The binder, an antibody Fv, covers a surface of the proteic killer suppression protein from Actinomycetes that is built around a long loop. On one side of the loop lies a short helix, and on the other a patch of β-strands. Small polar, hydrophobic and acidic side chains all contribute to the site.

Target sequence: MDVGYKDNKLEKLCTNQREMQRKRPDIQKKLRLRINALRAAETLGDLVADDPGGAWHDLHGKRAGTWAGELSGNWRLLVEPTPNALSAVDATVVDIEDYH

Starting design: VH: QVQLVQSGAEVKKPGASVKVSCKASGYTFTSYDIHWVRQAPGQGLEWMGYIYVKYGLTNYHQNFKDRVTMTRDTSISTAYMELSRLRSDDTAVYYCARLLRTRTSLKGLDPWGQGTTVTVSS VL: DIVMSQSPSSLSASVGDRVTITCKSSQSVYHSYYNINYLAWYQQKPGKSPKLLIYWASNRASGVPDRFSGSGSGTDFTLTISSLQPEDFATYYCQQIYRGFTFGQGTKLEIK

A model of the two together, with the target as the first chain:
Amino acid sequence: MDVGYKDNKLEKLCTNQREMQRKRPDIQKKLRLRINALRAAETLGDLVADDPGGAWHDLHGKRAGTWAGELSGNWRLLVEPTPNALSAVDATVVDIEDYH
Amino acid sequence: QVQLVQSGAEVKKPGASVKVSCKASGYTFTSYDIHWVRQAPGQGLEWMGYIYVKYGLTNYHQNFKDRVTMTRDTSISTAYMELSRLRSDDTAVYYCARLLRTRTSLKGLDPWGQGTTVTVSS
Amino acid sequence: DIVMSQSPSSLSASVGDRVTITCKSSQSVYHSYYNINYLAWYQQKPGKSPKLLIYWASNRASGVPDRFSGSGSGTDFTLTISSLQPEDFATYYCQQIYRGFTFGQGTKLEIK
Repeated sequence: MDVGYKDNKLEKLCTNQREMQRKRPDIQKKLRLRINALRAAETLGDLVADDPGGAWHDLHGKRAGTWAGELSGNWRLLVEPTPNALSAVDATVVDIEDYH
Repeated sequence: QVQLVQSGAEVKKPGASVKVSCKASGYTFTSYDIHWVRQAPGQGLEWMGYIYVKYGLTNYHQNFKDRVTMTRDTSISTAYMELSRLRSDDTAVYYCARLLRTRTSLKGLDPWGQGTTVTVSS
Repeated sequence: DIVMSQSPSSLSASVGDRVTITCKSSQSVYHSYYNINYLAWYQQKPGKSPKLLIYWASNRASGVPDRFSGSGSGTDFTLTISSLQPEDFATYYCQQIYRGFTFGQGTKLEIK
């Protein structure tokens, strides 16, 4: 997929292995796996099928159209495919979030 | 040359089910979504859902989620839409359409099948 | 869901007229990062399937005559036919594909 980033801070964290290791050693391995899977997939539907470890899913309610991929038991990678469709060929990384 | 050909007209009674087929040719069937859209007599277009053909993943409009099933058979380049528990207000022309895209974004529905008339009457 | 509202619901026009049809969305369908308005226009003649005319608000689909043009951004969109031909009498639909796949209610263009 064509992978965008909400801001430069997220981009550096998600694309620079030293920054990833320095700031988020707790999720580094899974974050690299999720980002690599995003880049390798042609579409969102391919991502869901080819990265089962990410447990990718659409969020509900007012967050519908934001998809979550697993980084740890509690941490998630949030992306917005554009448009919100399984055939979307692009996605923007918007957050790394603690699920409680 | 890119073509979607649908199954023929159907007459059903309330409570029955209908399954419409949509055969694709002239392109790589697994590379695109197939959307289903219906049109009641004298009415506008109503989006029902789509199937991501490669993996058979589906997304349904909430109005149809409990009654619609979309499937495909990639060996014969054919998509299917099944609507159950039919009512008289399900009388419509049912279309399949391919969601056209580039490598970088989605465009719109092109082409459309010829439509399948489904009549639900007592 | 994003609601799509078309105006007018119907109109009568003569061959050679310039015609405009509007479509308004309840939410923006513009994505600033990708610089795309996820709006399509379709033409449907009686007894026929819809035909894609315009995608990304302003891009003509293959084989569509240049008298058809689309414009607008965000929530407000216009389809223009610069010189109406006999074959253009049809119903026109807008559709958003940004969040879901919602159609407008249609605009019927009739011969005067």

The structures and binding effects that follow all come from computation, and none has been measured. Numbering runs sequentially along each chain, not by an antibody scheme. Binder residues carry the prefix VH or VL, and residues without a prefix belong to the target.

At the start, CDR-H2 lies against the helix at G45, D46 and A49 and against L86 in the long loop. CDR-H1 and CDR-H3 meet that loop at S87, CDR-L3 forms a backbone hydrogen bond with N84, and CDR-L1 reaches from T82 to the strands. This design is the first running best.

The first candidate carries VH K54H, in CDR-H2, and its predicted recognition of the target is poorer than that of the running best. The lysine rests against D46 on the helix and forms a salt bridge with it. Histidine is shorter and mostly uncharged at neutral pH, so loss of the charge pair is a likely cause, although the variant is modelled too uncertainly to show this. The lysine stays.

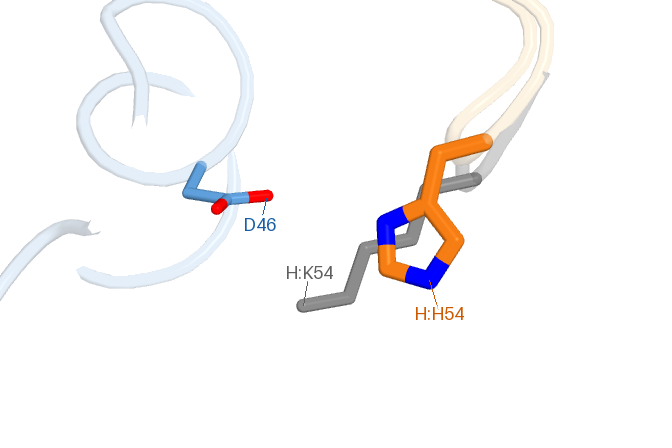
VH K54H is shown beside target D46, with the old side chain in gray, the new one in orange and the target in blue. Only one of the repeated predictions is pictured each time, with dashes for its possible hydrogen bonds; the description keeps to bonds found in a majority of the models.

Owing to VL Y38E, in CDR-L1, the complex is predicted to weaken. The tyrosine lies against T82 and P83 in the long loop, while no reliable placement emerges for the glutamate variant. Aromatic rings pack well against proline, and a flexible, charged side chain is probably a poor substitute for that flat face. The change is dropped.

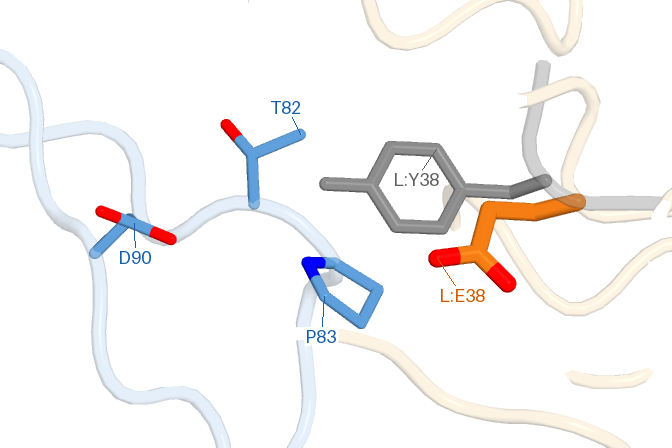
VL Y38E is shown with target T82, P83 and D90.

After VL Y34K, also in CDR-L1, the computed affinity for the target is much higher. The tyrosine touches T82 and D90 and hydrogen bonds to T92. Lysine still lies against D90, and it forms salt bridges with both D2 and D90 on the strands. Elsewhere, VH Y55 loses contact with G45, and VL R99 loses its hydrogen bond to the A64 backbone. Placing a positive charge between neighboring aspartates appears to outweigh these losses. This candidate becomes the running best.

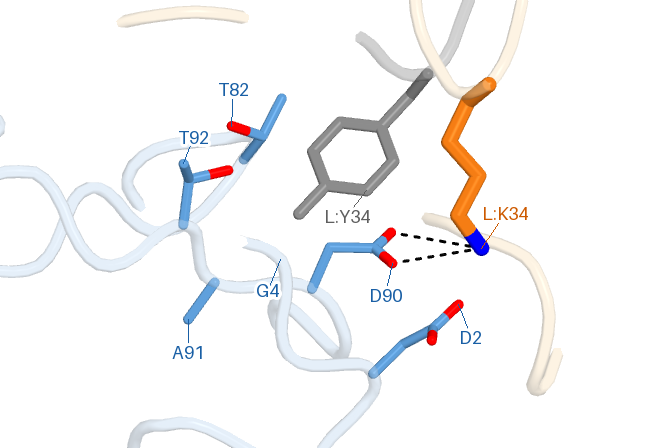
VL Y34K is shown among target D2, G4, T82, D90, A91 and T92.

VH L106Y, in CDR-H3, greatly weakens predicted binding to the target. The leucine sits against P83 and S87 in the long loop, and the tyrosine variant cannot be positioned with confidence. A longer, rigid side chain with a polar tip may simply not fit the space that leucine fills. Leucine is retained.

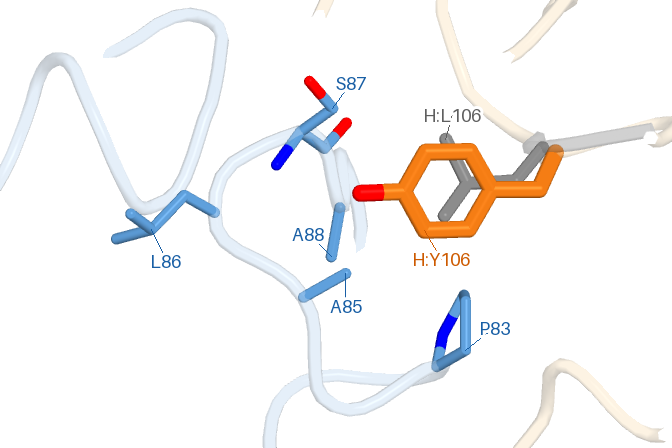
VH L106Y is shown with the variant laid onto the earlier design's pose, near target P83, A85, L86, S87 and A88.

In silico, the affinity of the VH R103Q variant declines sharply relative to the running best. This CDR-H3 arginine only grazes V89, and the glutamine variant yields no trustworthy arrangement of the complex. The contacts do not explain so large a loss, and the change is set aside.

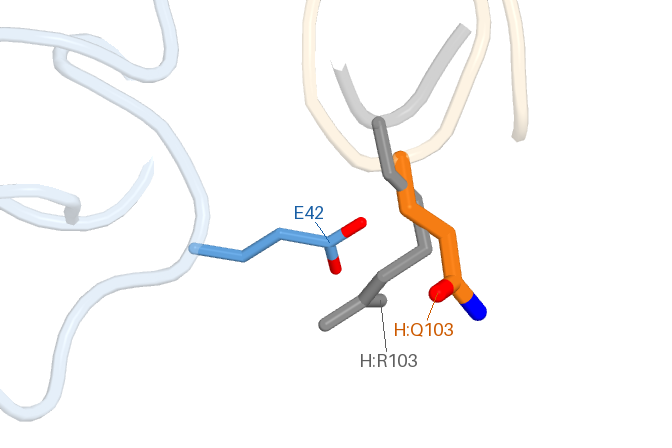
VH R103Q is shown with target E42.

In the VL Y38D variant, modelled recognition of the target is far poorer than in the running best. The ring that covers T82 and P83 is removed again, and the placement of the variant is again uncertain. Both acidic replacements fare badly, which suggests a need for the ring, an intolerance of negative charge near the target's acidic strands, or both. The tyrosine remains.

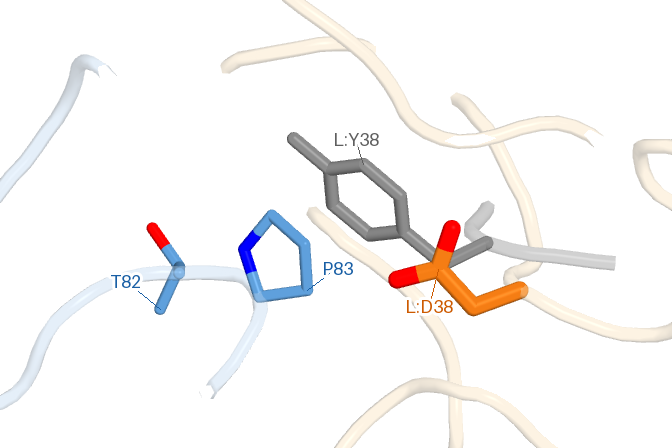
VL Y38D is shown next to target T82 and P83.

With VH Y52N, in CDR-H2, the complex is expected to weaken greatly. This tyrosine spans the helix and the long loop, hydrogen bonding to T43 and D46 while pressing against G45, L86 and S87. No dependable contacts can be assigned to the asparagine. An amide can also make hydrogen bonds, but it presumably lacks the reach and surface to join these parts of the site. The running best keeps its tyrosine.

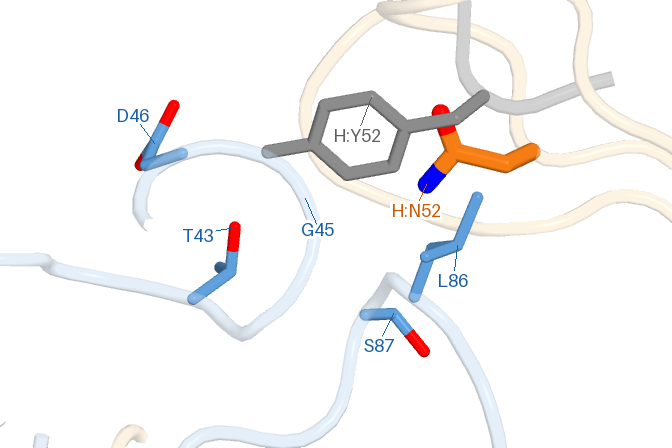
VH Y52N is shown among target T43, G45, D46, L86 and S87.

After VH D33T, in CDR-H1, the predicted affinity is much lower. The aspartate hydrogen bonds to S87, whereas the threonine variant has no well-defined fit to the target. Threonine branches close to the backbone and may crowd its neighbors, but one substitution cannot separate the cost of what is removed from the cost of what is added. The change is not kept.

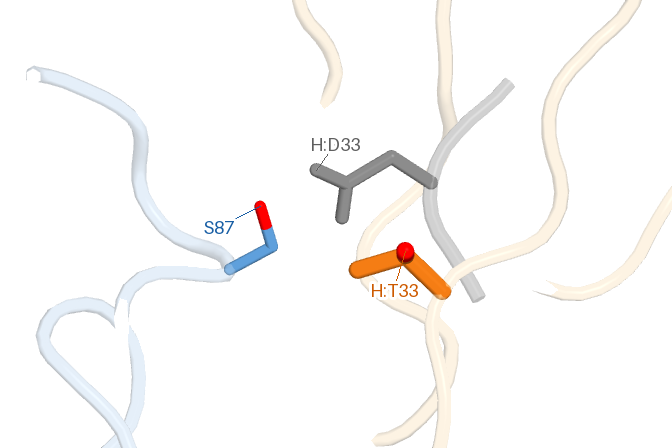
VH D33T is shown beside target S87.

VH R101G, in CDR-H3, markedly weakens computed binding. In the running best the arginine only brushes T43, S87 and V89, although in the starting design it forms a salt bridge with E42. Glycine makes no lasting contact with the target. The loss may reflect the removal of a long, positive side chain within reach of E42. Arginine stays.

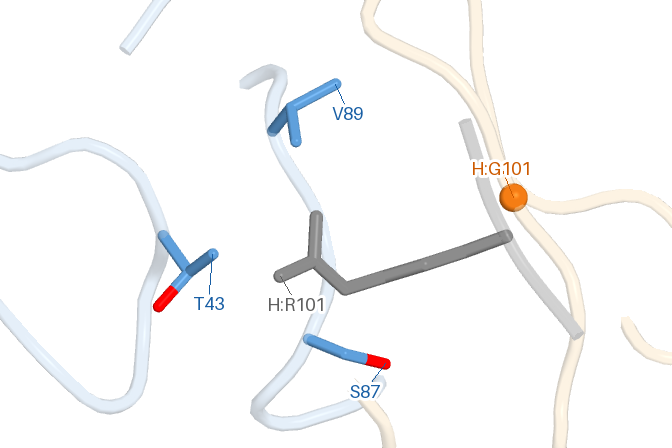
VH R101G is shown with target T43, S87 and V89.

In silico, the affinity of the VL Y33R variant improves over the running best. The tyrosine, in CDR-L1, makes only glancing contact with Y5. Arginine forms salt bridges with D2 and D90, lies against G4 and hydrogen bonds to the backbone of A91, while nearby VL H31 gains a hydrogen bond to D90. Its guanidinium group offers both positive charge and hydrogen bond donors, which plausibly suits strands presenting carboxylates and backbone carbonyls. The change joins VL Y34K in the new running best.

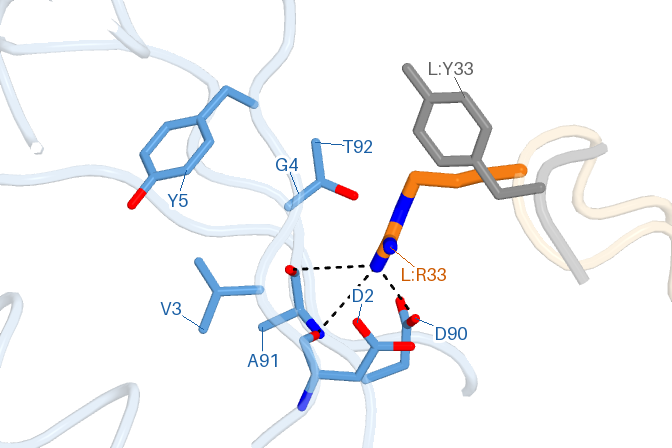
VL Y33R is shown against target D2, G4, Y5, D90, A91 and T92.

In the VH L57R variant, predicted recognition of the target is far poorer than in the running best. Both side chains at this CDR-H2 position contact L86. Around them, VH Y50 gains contact with A85, VH Y55 with G45 and VH R101 with V89, while VH L106 loses contact with S87. These shifts do not obviously account for the decline. One possibility is that arginine pays to shed water beside the hydrophobic L86, a cost that leucine avoids. The change is dropped.

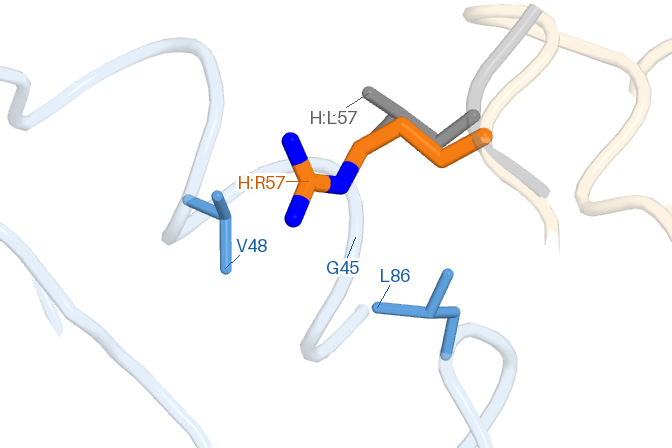
VH L57R is shown with target G45, V48 and L86.

Owing to VH R101H, the modelled complex weakens considerably. In the present running best the arginine forms its salt bridge with E42, and histidine holds no consistent contact with the target. Histidine and glycine differ greatly in size, yet both lack arginine's reach and dependable charge, which supports the inference that these properties matter here. Arginine is again retained.

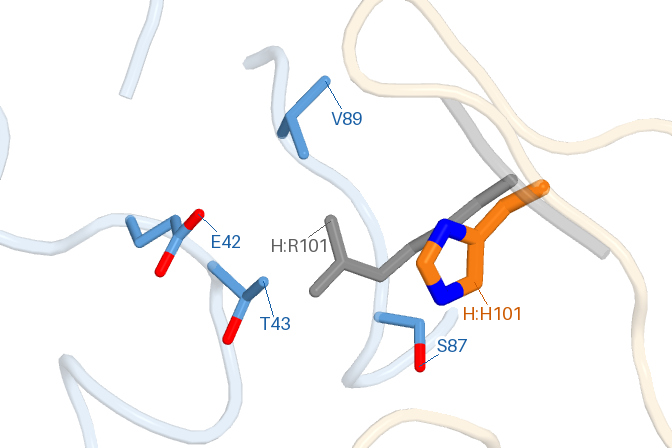
VH R101H is shown near target E42, T43, S87 and V89.

After VL H31F, in CDR-L1, the expected affinity is higher. Histidine touches T82 and hydrogen bonds to D90, whereas phenylalanine gives up the hydrogen bond and packs against both residues. Its neighbors adjust: VL R33 gains a hydrogen bond to T92 and loses its salt bridge with D2, and VL Y38 loses contact with T82. The larger, nonpolar ring may cover this patch better, though the rearrangement around it could also contribute. This candidate becomes the running best.

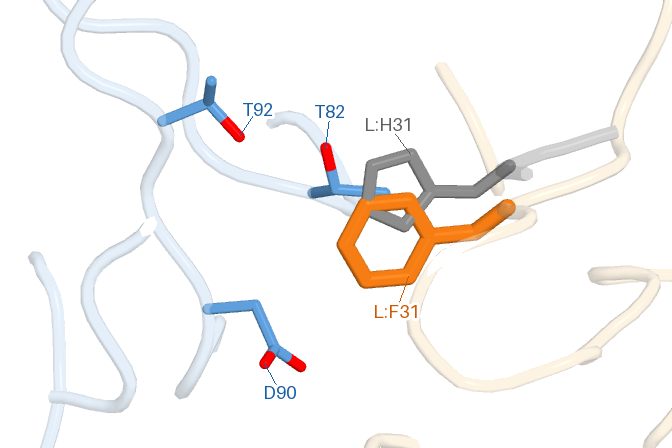
VL H31F is shown beside target T82, D90 and T92.

VH R103P leaves predicted binding essentially unchanged. Proline, like arginine, only skims V89. Since proline is tolerated, the earlier loss with glutamine cannot simply be put down to a missing positive charge. Loop shape or the intervening CDR-L1 changes might matter, but the contacts do not settle it. The running best stands.

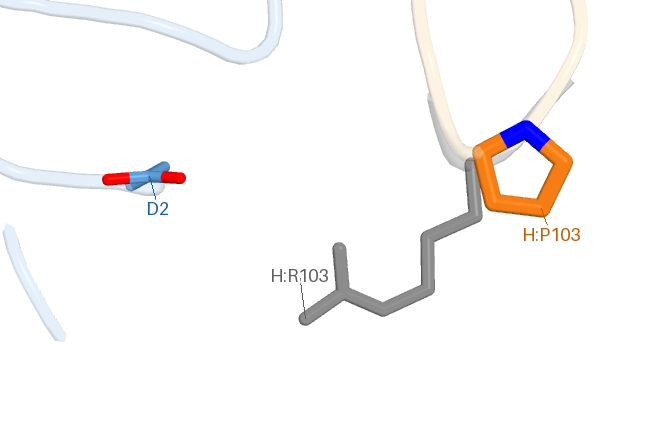
VH R103P is shown with target D2.

In silico, the affinity of the VH S105L variant is on par with the running best. The serine, in CDR-H3, lies at the fringe of T82, P83, V89 and D90, and leucine only brushes D90. Elsewhere, VH K54 gains packing against D46, and VH R101 gains contact with S87 and a hydrogen bond to its backbone, without net benefit. The added hydrophobic bulk seems to find little to cover, and serine stays.

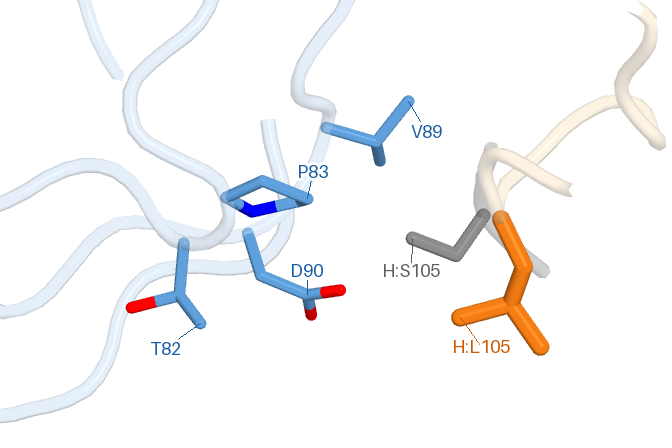
VH S105L is shown among target T82, P83, V89 and D90.

In the VH T104R variant, computed recognition of the target is about equal to that of the running best. Threonine and arginine alike make only marginal contact with V89 and D90 from CDR-H3, and no salt bridge forms. Extra positive charge apparently does little unless it is placed to engage an acidic partner. The change is not carried forward.

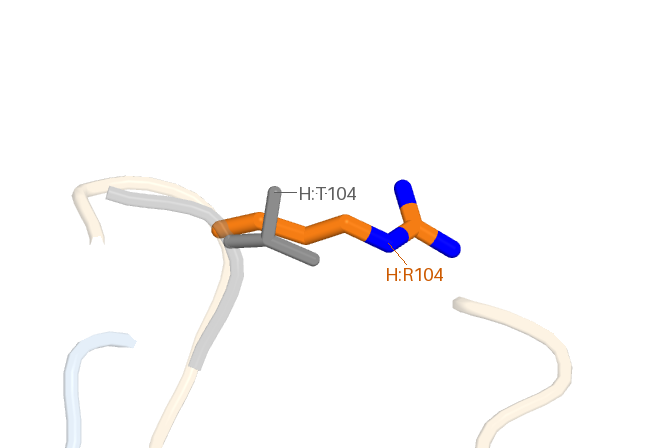
VH T104R is shown with no target residue close enough to be drawn.

With VH D33G, the complex is predicted to hold about as well as before. The hydrogen bond to S87 gives way to a faint contact, and VH L57 loses contact with G45. That hydrogen bond therefore looks dispensable, and the earlier loss with threonine more likely reflects a poor fit of its branched side chain, although the two changes are made in different backgrounds. Aspartate is kept.

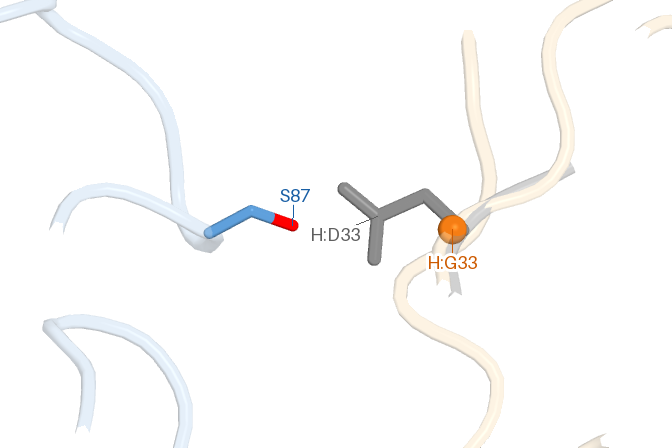
VH D33G is shown beside target S87.

The best design overall combines VL H31F, VL Y33R and VL Y34K, all in CDR-L1. It ranks far above the start in predicted binding, and its interface is modelled with confidence.

Final design: VH: QVQLVQSGAEVKKPGASVKVSCKASGYTFTSYDIHWVRQAPGQGLEWMGYIYVKYGLTNYHQNFKDRVTMTRDTSISTAYMELSRLRSDDTAVYYCARLLRTRTSLKGLDPWGQGTTVTVSS VL: DIVMSQSPSSLSASVGDRVTITCKSSQSVYFSRKNINYLAWYQQKPGKSPKLLIYWASNRASGVPDRFSGSGSGTDFTLTISSLQPEDFATYYCQQIYRGFTFGQGTKLEIK

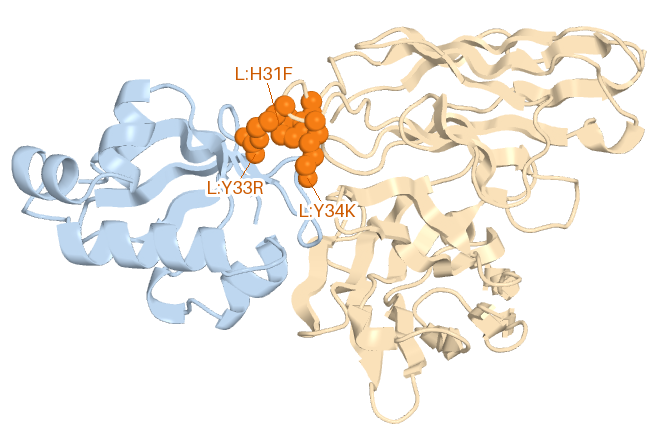
The whole final complex is shown with the target in pale blue, the binder in pale orange and the side chains that differ from the start as orange spheres.

At the target's strands, the predictions favor long, positive side chains aimed at the aspartates. VL K34 pairs with D2 and D90, while VL R33 pairs with D90 and hydrogen bonds to T92 and the backbones of D2 and A91. Toward the helix, they favor keeping VH K54 opposite D46 and VH R101 within reach of E42, although the latter pairing appears only in some models. Along the long loop they favor well-fitted nonpolar surfaces: VL F31 on T82, VL Y38 and VH L106 on P83, VH L57 on L86, and VH Y52 linking the loop to the helix.

The predictions disfavor acidic residues at VL 38, arginine at VH 57, tyrosine at VH 106, and the shorter replacements tried at VH 52, VH 54 and VH 101. VH 33 tolerates glycine and VH 103 tolerates proline, but threonine and glutamine, respectively, fare badly there. Arginine at VH 104 and leucine at VH 105 bring no predicted gain, so added charge and bulk seem to help only where they meet a matching part of the target.